# Tuning a minibinder against a Deinococcus acyl-CoA thioester hydrolase

Target, the hydrolase or possibly one domain of it: MKLRIPDADVLWADLPDTRRHERTVTVQPGDLDDLHHVNNTVYLAWCEQVAREHALRLGMGTDALTALGAVPVARQHIITYHRPALLGDQVRVRTALTLHAGVRSVRAYALDRVNPGDPEGGVRLAECQTEWVWVDPQSGRPKRAPAPVSAAFGFDG

Starting minibinder, 66 residues: QRKMTIEEVAEWVLKAAAAGDEGYAAAVDKLLEVLRENPGDPEIRARVRQLYKQAEKAYQEARRRQ

Predicted complex (target, then binder):
């Protein structure tokens, strides 16, 4: 099985607003490693931040999910790095829920540099895919996301 | 290893999507693999977009039959 991240751009345009989210961040000095590139782990932190922001926008932050009886736990991240990000770069982080079935959801992420002067659509820096498992917050056992959670993101419950 | 044609992919994807949670997950993975293997092909992109919607529909219809 190949672990290559899909080109989320193809599906992005067809997905409803509830299944996708984006934000742009500016690379800060604290993001850099000793080679003056953004530390590879920071890319994952940006992905997690945009996913959290997406859930909050839909009313499905951690408190709400806990009250509804299911929270997502990351099972696997797959990140492919194409180009480094540098101090002051504008990085657009887009996320999309590409699968929501059973106890699992999958998010795809695209991270693009969108500096002034870059090509239209930006320059691809990295891609990420995360498999989330929904669990009962008390027992930790896998469970299907409750229907209100699924509906908030635009899936049939 | 012989690659499936897009018609073979379509038949397999829709059957897998109707087979439950794991089958549907495998169907979506296959469609995304096809996109990855055919970058920039507008006919493949259009077909995958169609099949992605059809696969979700087949999955939901199969769930309702249970």
């Amino acid at each position: 099985m190949k672990l290559r991240i899909p080109d989320a751009d193809v599906l992005w345009a067809d997905l409803p607003d509830t299944r996708r989210h984006e934000r742009t961040v500016t690379v800060q000095p604290g993001d850099l490693d000793d080679l003056h590139h953004v530390n590879n782990t920071v890319y994952l932190a940006w992905c997690e931040q945009v996913a959290r922001e997406h859930a909050l926008r839909l009313g499905m932050g951690t408190d709400a999910l806990t009250a509804l009886g299911a929270v997502p736990v990351a099972r696997q991240h797959i990140i492919t790095y194409h180009r480094p990000a540098l101090l002051g770069d504008q990085v657009r982080v887009r996320t999309a829920l590409t699968l929501h079935a059973g106890v699992r959801s999958v998010r795809a992420y695209a991270l693009d540099r969108v500096n002034p002067g870059d090509p239209e659509g930006g320059v691809r820096l990295a891609e990420c895919q995360t498999e989330w498992v929904w669990v009962d917050p008390q027992s930790g056992r896998p469970k299907r996301a409750p229907a209100p959670v699924s509906a908030a993101f635009g899936f049939d419950g | 290893q012989r690659k499936m044609t897009i018609e073979e992919v379509a038949e397999w994807v829709l059957k897998a999507a109707a087979a439950g949670d794991e089958g549907y997950a495998a169907a979506v993975d296959k469609l995304l693999e096809v996109l990855r293997e055919n970058p920039g092909d507008p006919e493949i992109r259009a077909r995958v977009r169609q099949l992605y919607k059809q696969a979700e529909k087949a999955y939901q219809e199969a769930r309702r039959r249970q």

The binder meets the target with its second and third helices. The site includes a helical stretch bearing target V10, L11 and D14, a strand bearing T98, L99 and A101, and surrounding charged residues such as R4, R19, R144 and D156.

Every structure and outcome here is computed, and none is measured. Each round makes a change to the parent sequence, the best design so far, and compares the two.

## 1. K30L

Binder K30, in helix 2, has no steady contact with the target. When it becomes leucine, predicted affinity rises, and K30L enters the parent sequence.

L30 has no steady target contact either, so the interface does not explain the gain. Leucine may improve packing within the binder.

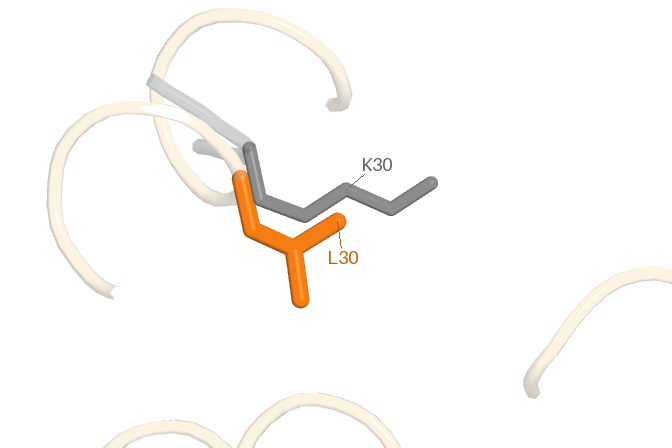
K30L, with the old side chain gray and the new one orange; target residues, blue in these close-ups, are too distant to appear here. Only one of the repeated predictions is pictured each time, with dashes for its possible hydrogen bonds; the discussion ignores those that don't recur across predictions.

## 2. L35A

Further along helix 2, binder L35 rests against target V10. Trimming it to alanine is predicted to boost binding, and the change is kept.

A35 still reaches V10. Elsewhere, binder Y52 gains packing against target T98, while binder D21 loses touch with target A101. The smaller side chain may let the helices settle more comfortably on the target.

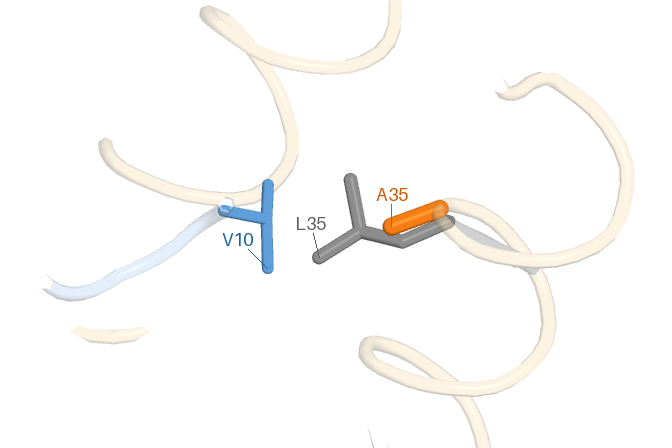
L35A beside target V10.

## 3. A26D

Binder A26 sits in helix 2 without a steady target contact. With aspartate here, predicted affinity falls sharply, and the change is dropped.

The variant has no reliable modelled pose, so its contacts cannot supply a reason. Aspartate is a much poorer helix former than alanine and may unsettle this stretch.

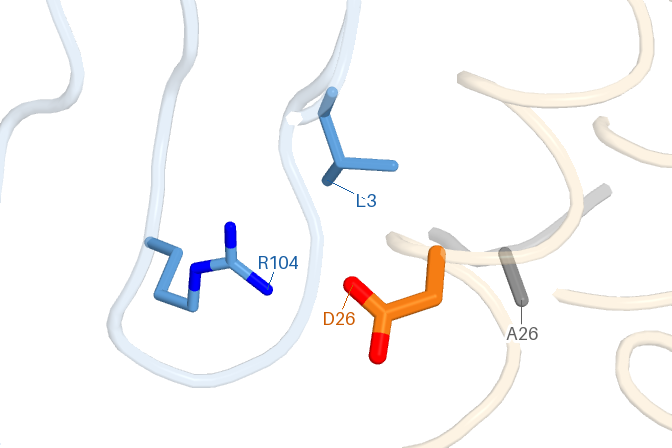
A26D with target L3 and R104.

## 4. R49L

Binder R49, in helix 3, lies against target V10 and D14 and forms a salt bridge with D14. Leucine in its place is predicted to diminish binding greatly, so arginine stays.

L49 touches target L11 and D14 but cannot pair with a charge. Binder K53 also loses its packing on D14, although binder Y59 gains a hydrogen bond to the backbone of target G102. The likely cost is putting a nonpolar group beside a carboxylate that had a positive partner.

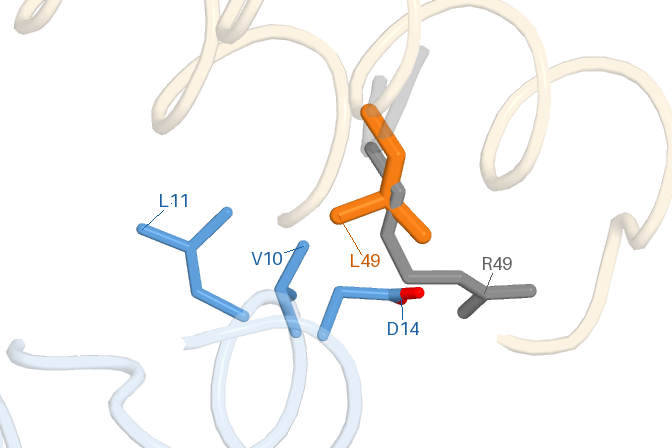
R49L with target V10, L11 and D14.

## 5. A35V

Binder A35 contacts target V10, and this round enlarges it to valine. Predicted affinity falls, and the parent keeps alanine.

V35 also touches V10, and binder D21 regains its contact with target A101. Since both leucine and valine trail alanine, space here is probably limited. Valine's branching close to the backbone also suits a helix less well.

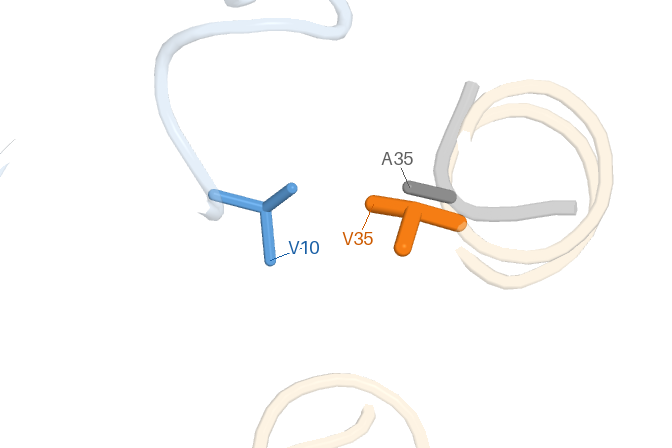
A35V next to target V10.

## 6. D29L

In the parent sequence, binder D29 of helix 2 leans on target R4 and forms a salt bridge with it. Substituting leucine brings a steep fall in predicted affinity and is not carried forward.

L29 contacts target L99 and V106 instead. Binder D21 loses both its packing on target G102 and its salt bridge to R144, and binder R49 stops packing against target D14. The new hydrophobic contacts apparently cannot repay two lost charge pairs.

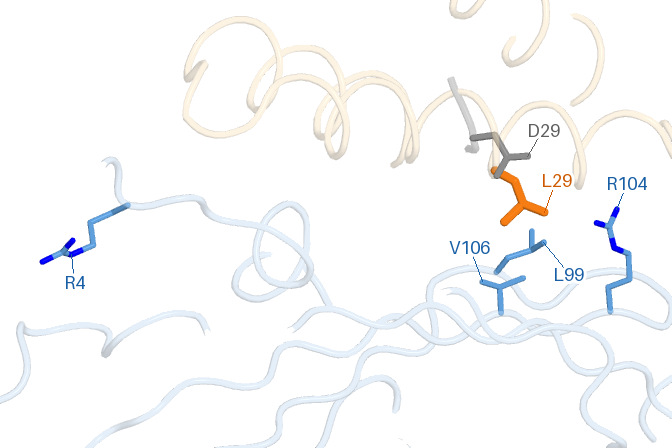
D29L among target R4, L99, R104 and V106.

## 7. E56D

Binder E56, in helix 3, makes a salt bridge with target R19. Aspartate keeps the charge on a side chain one carbon shorter. The change is predicted to diminish binding markedly, and E56 remains.

D56 still pairs with R19, and binder D21 picks up target A101, so the contacts do not account for the loss. A shorter reach may strain the bridge, or aspartate may weaken the helix.

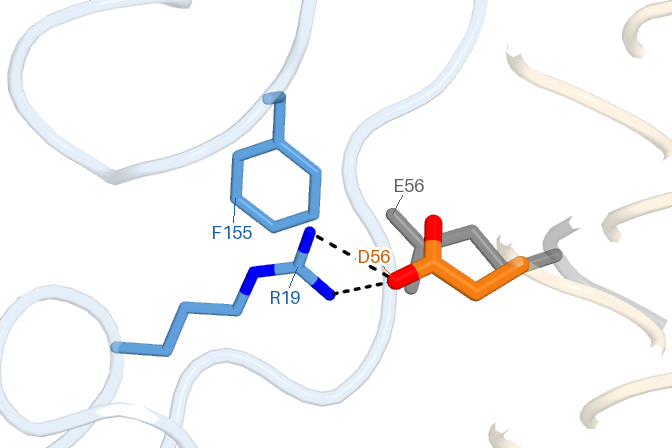
E56D with target R19 and F155.

## 8. D29I

Binder D29, the salt-bridge partner of target R4, now becomes isoleucine. Predicted affinity falls a long way, and the parent is unchanged.

The binder shifts on the target, with I29 touching target V106 and binder A25 meeting target R104. As with leucine, binder D21 loses target G102 and R144. The shared pattern suggests that pairing D29 with R4 helps hold helix 2 in position, preserving a second salt bridge two turns away.

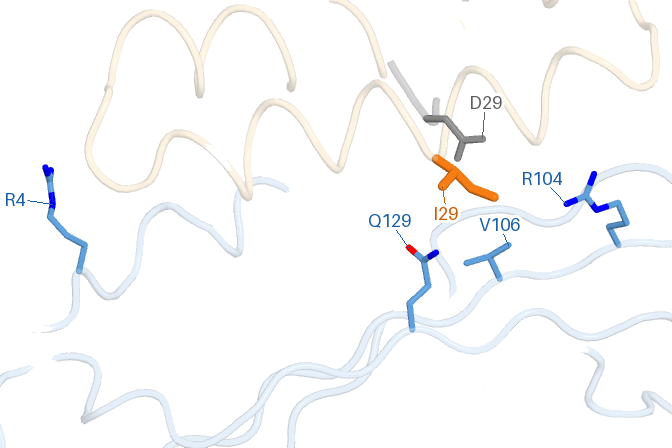
D29I with target R4, R104, V106 and Q129.

## 9. R36E

Binder R36, in helix 2, only grazes target I5 in the parent sequence. Reversing its charge with glutamate leaves predicted affinity about level, so R36 is retained.

E36 brushes target R4 and I5 without forming a salt bridge. A nearby opposite charge seems to offer little when the side chains hardly meet.

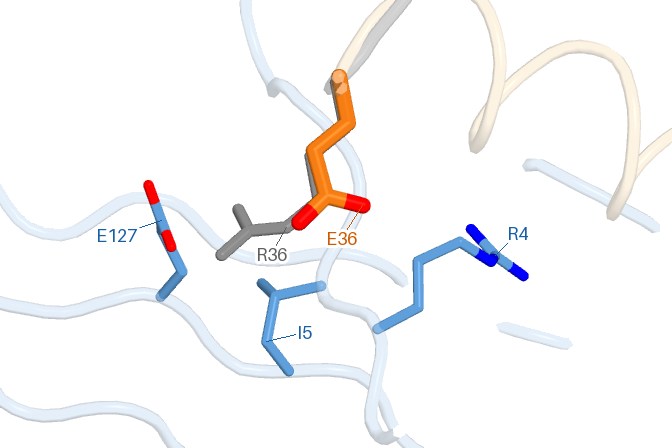
R36E near target R4, I5 and E127.

## 10. L32F

Binder L32, in helix 2, nestles against target L11. Phenylalanine, also hydrophobic but larger, is predicted to diminish binding severely and is set aside.

No dependable pose emerges for this variant. One plausible reading is that the rigid ring does not fit the space leucine occupies.

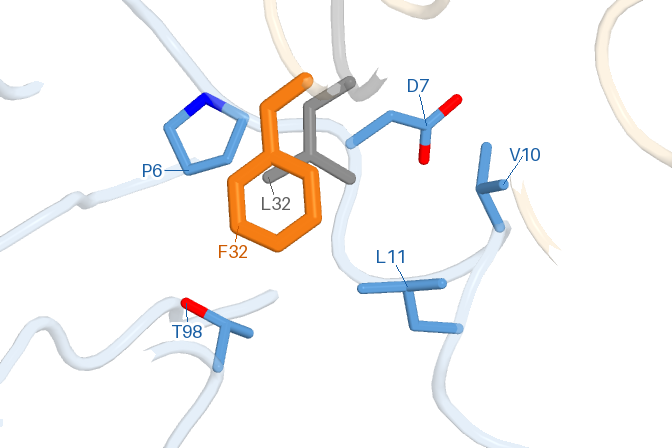
L32F with target P6, D7, V10, L11 and T98.

## 11. R36H

Binder R36, with its faint contact to target I5, is exchanged for histidine. Predicted binding is essentially unchanged, and the parent stands.

H36 touches I5 just as lightly. Neither arginine's length nor its full positive charge appears to matter much here.

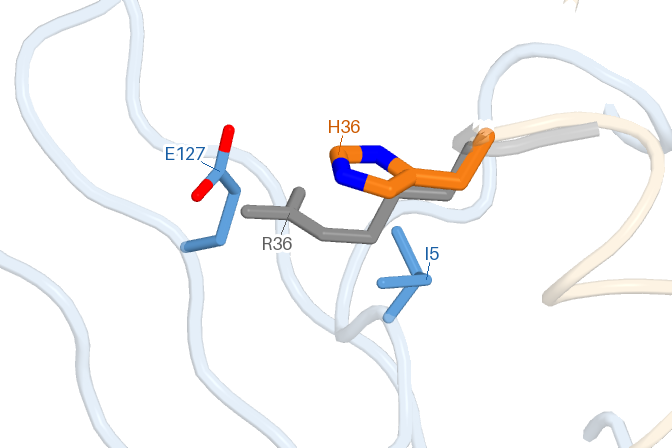
R36H near target I5 and E127.

## 12. L32S

Serine replaces binder L32, the neighbor of target L11. Predicted affinity falls heavily, so leucine is kept.

S32 loses L11 and only skims target I5 and D7. A small polar group probably leaves the hydrophobic surface poorly covered. Together with the phenylalanine result, this points to a need for a nonpolar side chain of about leucine's size and shape.

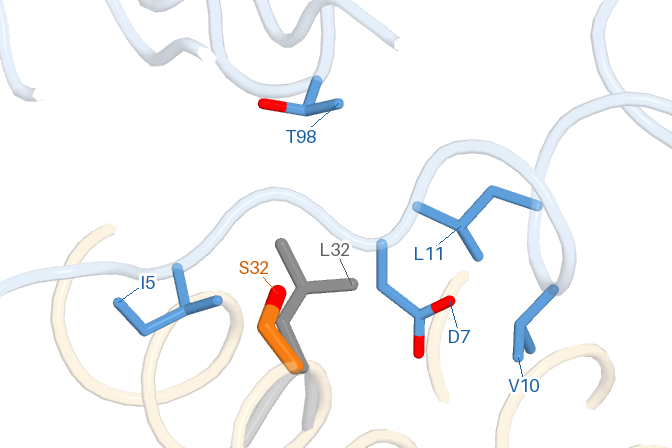
L32S with target I5, D7, V10, L11 and T98.

## 13. R36W

Binder R36, in marginal contact with target I5, becomes tryptophan. Predicted affinity holds roughly steady, and the change is not adopted.

The large ring does lie against target R4 and D7, but added contact need not mean better predicted binding. With four very different side chains faring alike, position 36 looks like a tolerant edge of the interface.

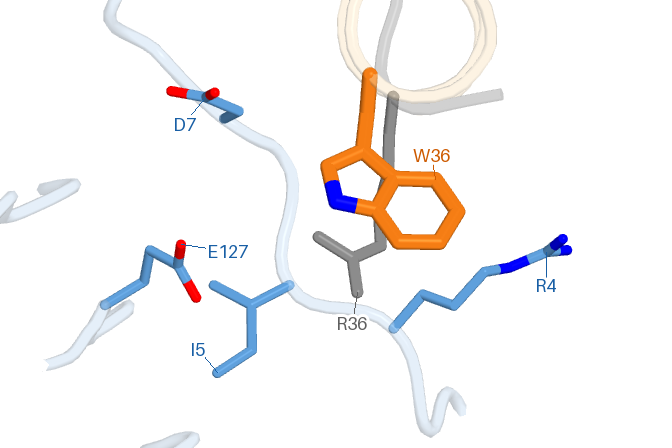
R36W with target R4, I5, D7 and E127.

## 14. E56T

Binder E56, which pairs with target R19, is changed to threonine. The result is a large fall in predicted affinity, and glutamate stays.

The complex cannot be modelled with confidence. Threonine has no charge to offer R19, but charge alone cannot be the explanation, because aspartate also fares badly. Both replacements are shorter and less suited to a helix, so glutamate probably supplies reach or helical stability as well.

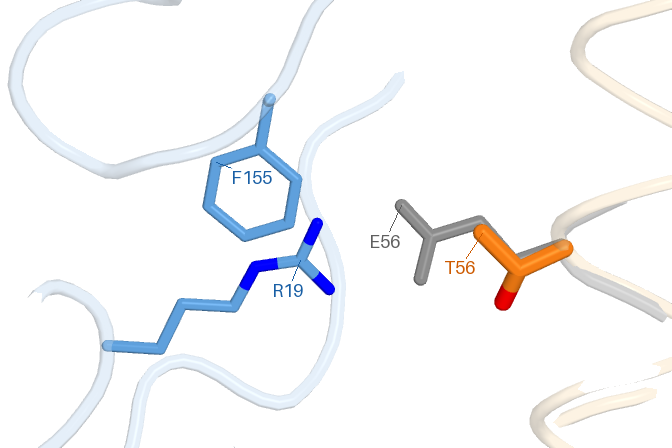
E56T laid onto the parent's pose, with target R19 and F155.

## 15. Y24V

Binder Y24, in helix 2, lies across target L99 and A101. Valine here is predicted to diminish binding drastically, and the parent retains tyrosine.

The variant's placement on the target is uncertain. The broad ring likely covers this patch of strand in a way that a short, branched side chain cannot.

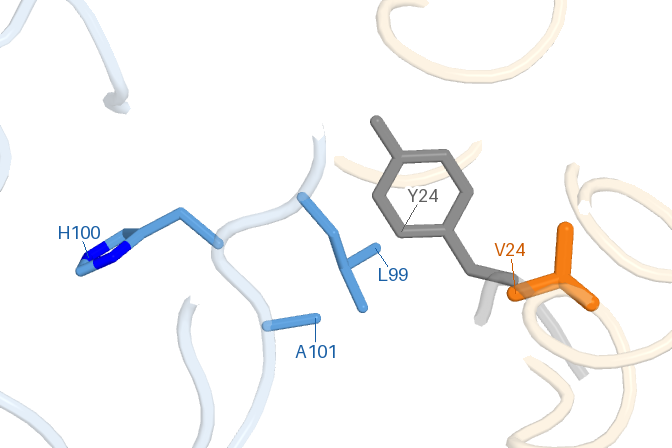
Y24V laid onto the parent's pose, with target L99, H100 and A101.

## 16. Q60N

Binder Q60, in helix 3, touches target D156. Shortening it to asparagine is predicted to boost binding, and Q60N joins K30L and L35A in the parent sequence.

N60 keeps the D156 contact, while binder R49 loses its packing against target D14. These contacts give no clear reason for the gain, though the shorter amide may fit better beside the target's terminal loop.

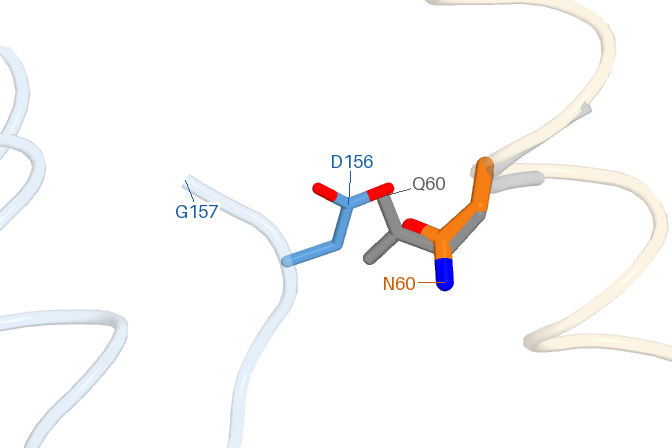
Q60N with target D156 and G157.

## 17. Y52W

Binder Y52, in helix 3, packs against target L11 and L15 and hydrogen-bonds to the backbone of T98. With tryptophan, predicted affinity falls, so Y52 is retained.

W52 touches all three residues but lacks the hydrogen bond. Binder R49, Y59 and R63 gain contacts with target D14, G102 and R144, respectively. Meanwhile, binder L32 loses target L11, and binder A35 and R49 lose target V10. The bulkier ring probably pries its neighbors off this hydrophobic patch.

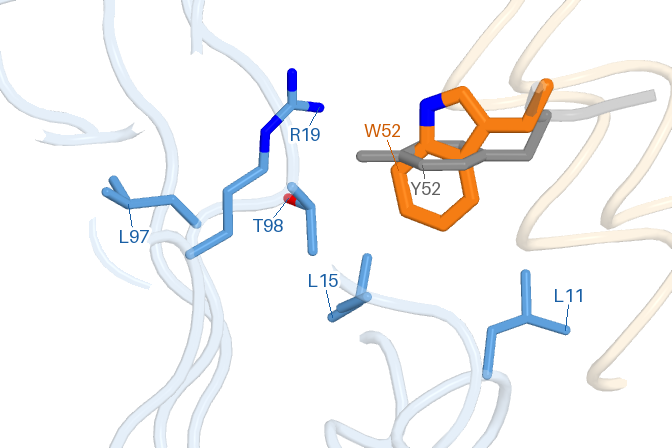
Y52W with target L11, L15, R19, L97 and T98.

## 18. L30A

Binder L30, which has no steady target contact, is cut back to alanine. Predicted affinity falls substantially, and leucine remains.

A30 makes no steady contact either, yet binder D21 loses target G102 and R144, and binder R63 loses its hydrogen bond to the backbone of target G157. Leucine outperforms both lysine and alanine, which suggests that its nonpolar bulk supports the binder's shape and acts on the interface indirectly.

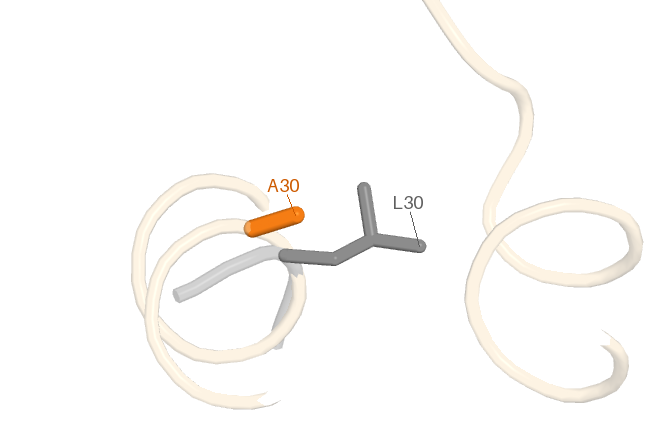
L30A, with no target residue near enough to be drawn.

## The resulting design

The best design carries K30L+L35A+Q60N. It is predicted to bind far better than the starting minibinder, and its interface is modelled with confidence.

Final sequence: QRKMTIEEVAEWVLKAAAAGDEGYAAAVDLLLEVARENPGDPEIRARVRQLYKQAEKAYNEARRRQ

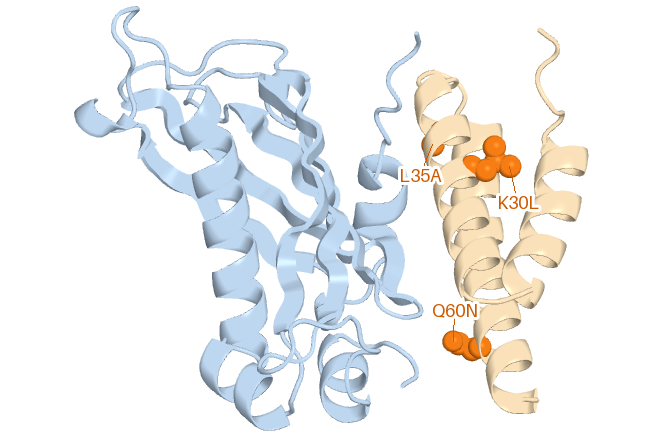
The whole final complex, with the target pale blue, the binder pale orange and the side chains that differ from the start as orange spheres.

## What this target wants from a binder

The predictions favor closely fitted side chains over the target's nonpolar patches. Binder Y24 covers target L99 and A101, with binder A25 and V28 also meeting L99. Binder L32 fits target L11, and a small residue at binder position 35 suits target V10. At binder position 52, tyrosine offers both a ring for target L11 and L15 and a hydrogen bond to the T98 backbone.

Around these patches, the predictions favor complementary charges: binder R49 at target D14 and a full-length binder E56 at target R19. Aspartate is also preferred at binder position 29, although its bridge to target R4 is not among the final model's contacts. That model pairs binder D21, R45, K53 and R64 with target R144, D7, D14 and D156, respectively, but no round changes those positions.

Binder position 60 does better with asparagine than glutamine, and position 30 does best with leucine despite having no steady target contact. Position 36 accepts varied chemistry. The predictions argue against hydrophobic replacements at binder positions 29 and 49, extra bulk at 32, 35 or 52, smaller side chains at 24, 30, 32 or 56, and aspartate at 26.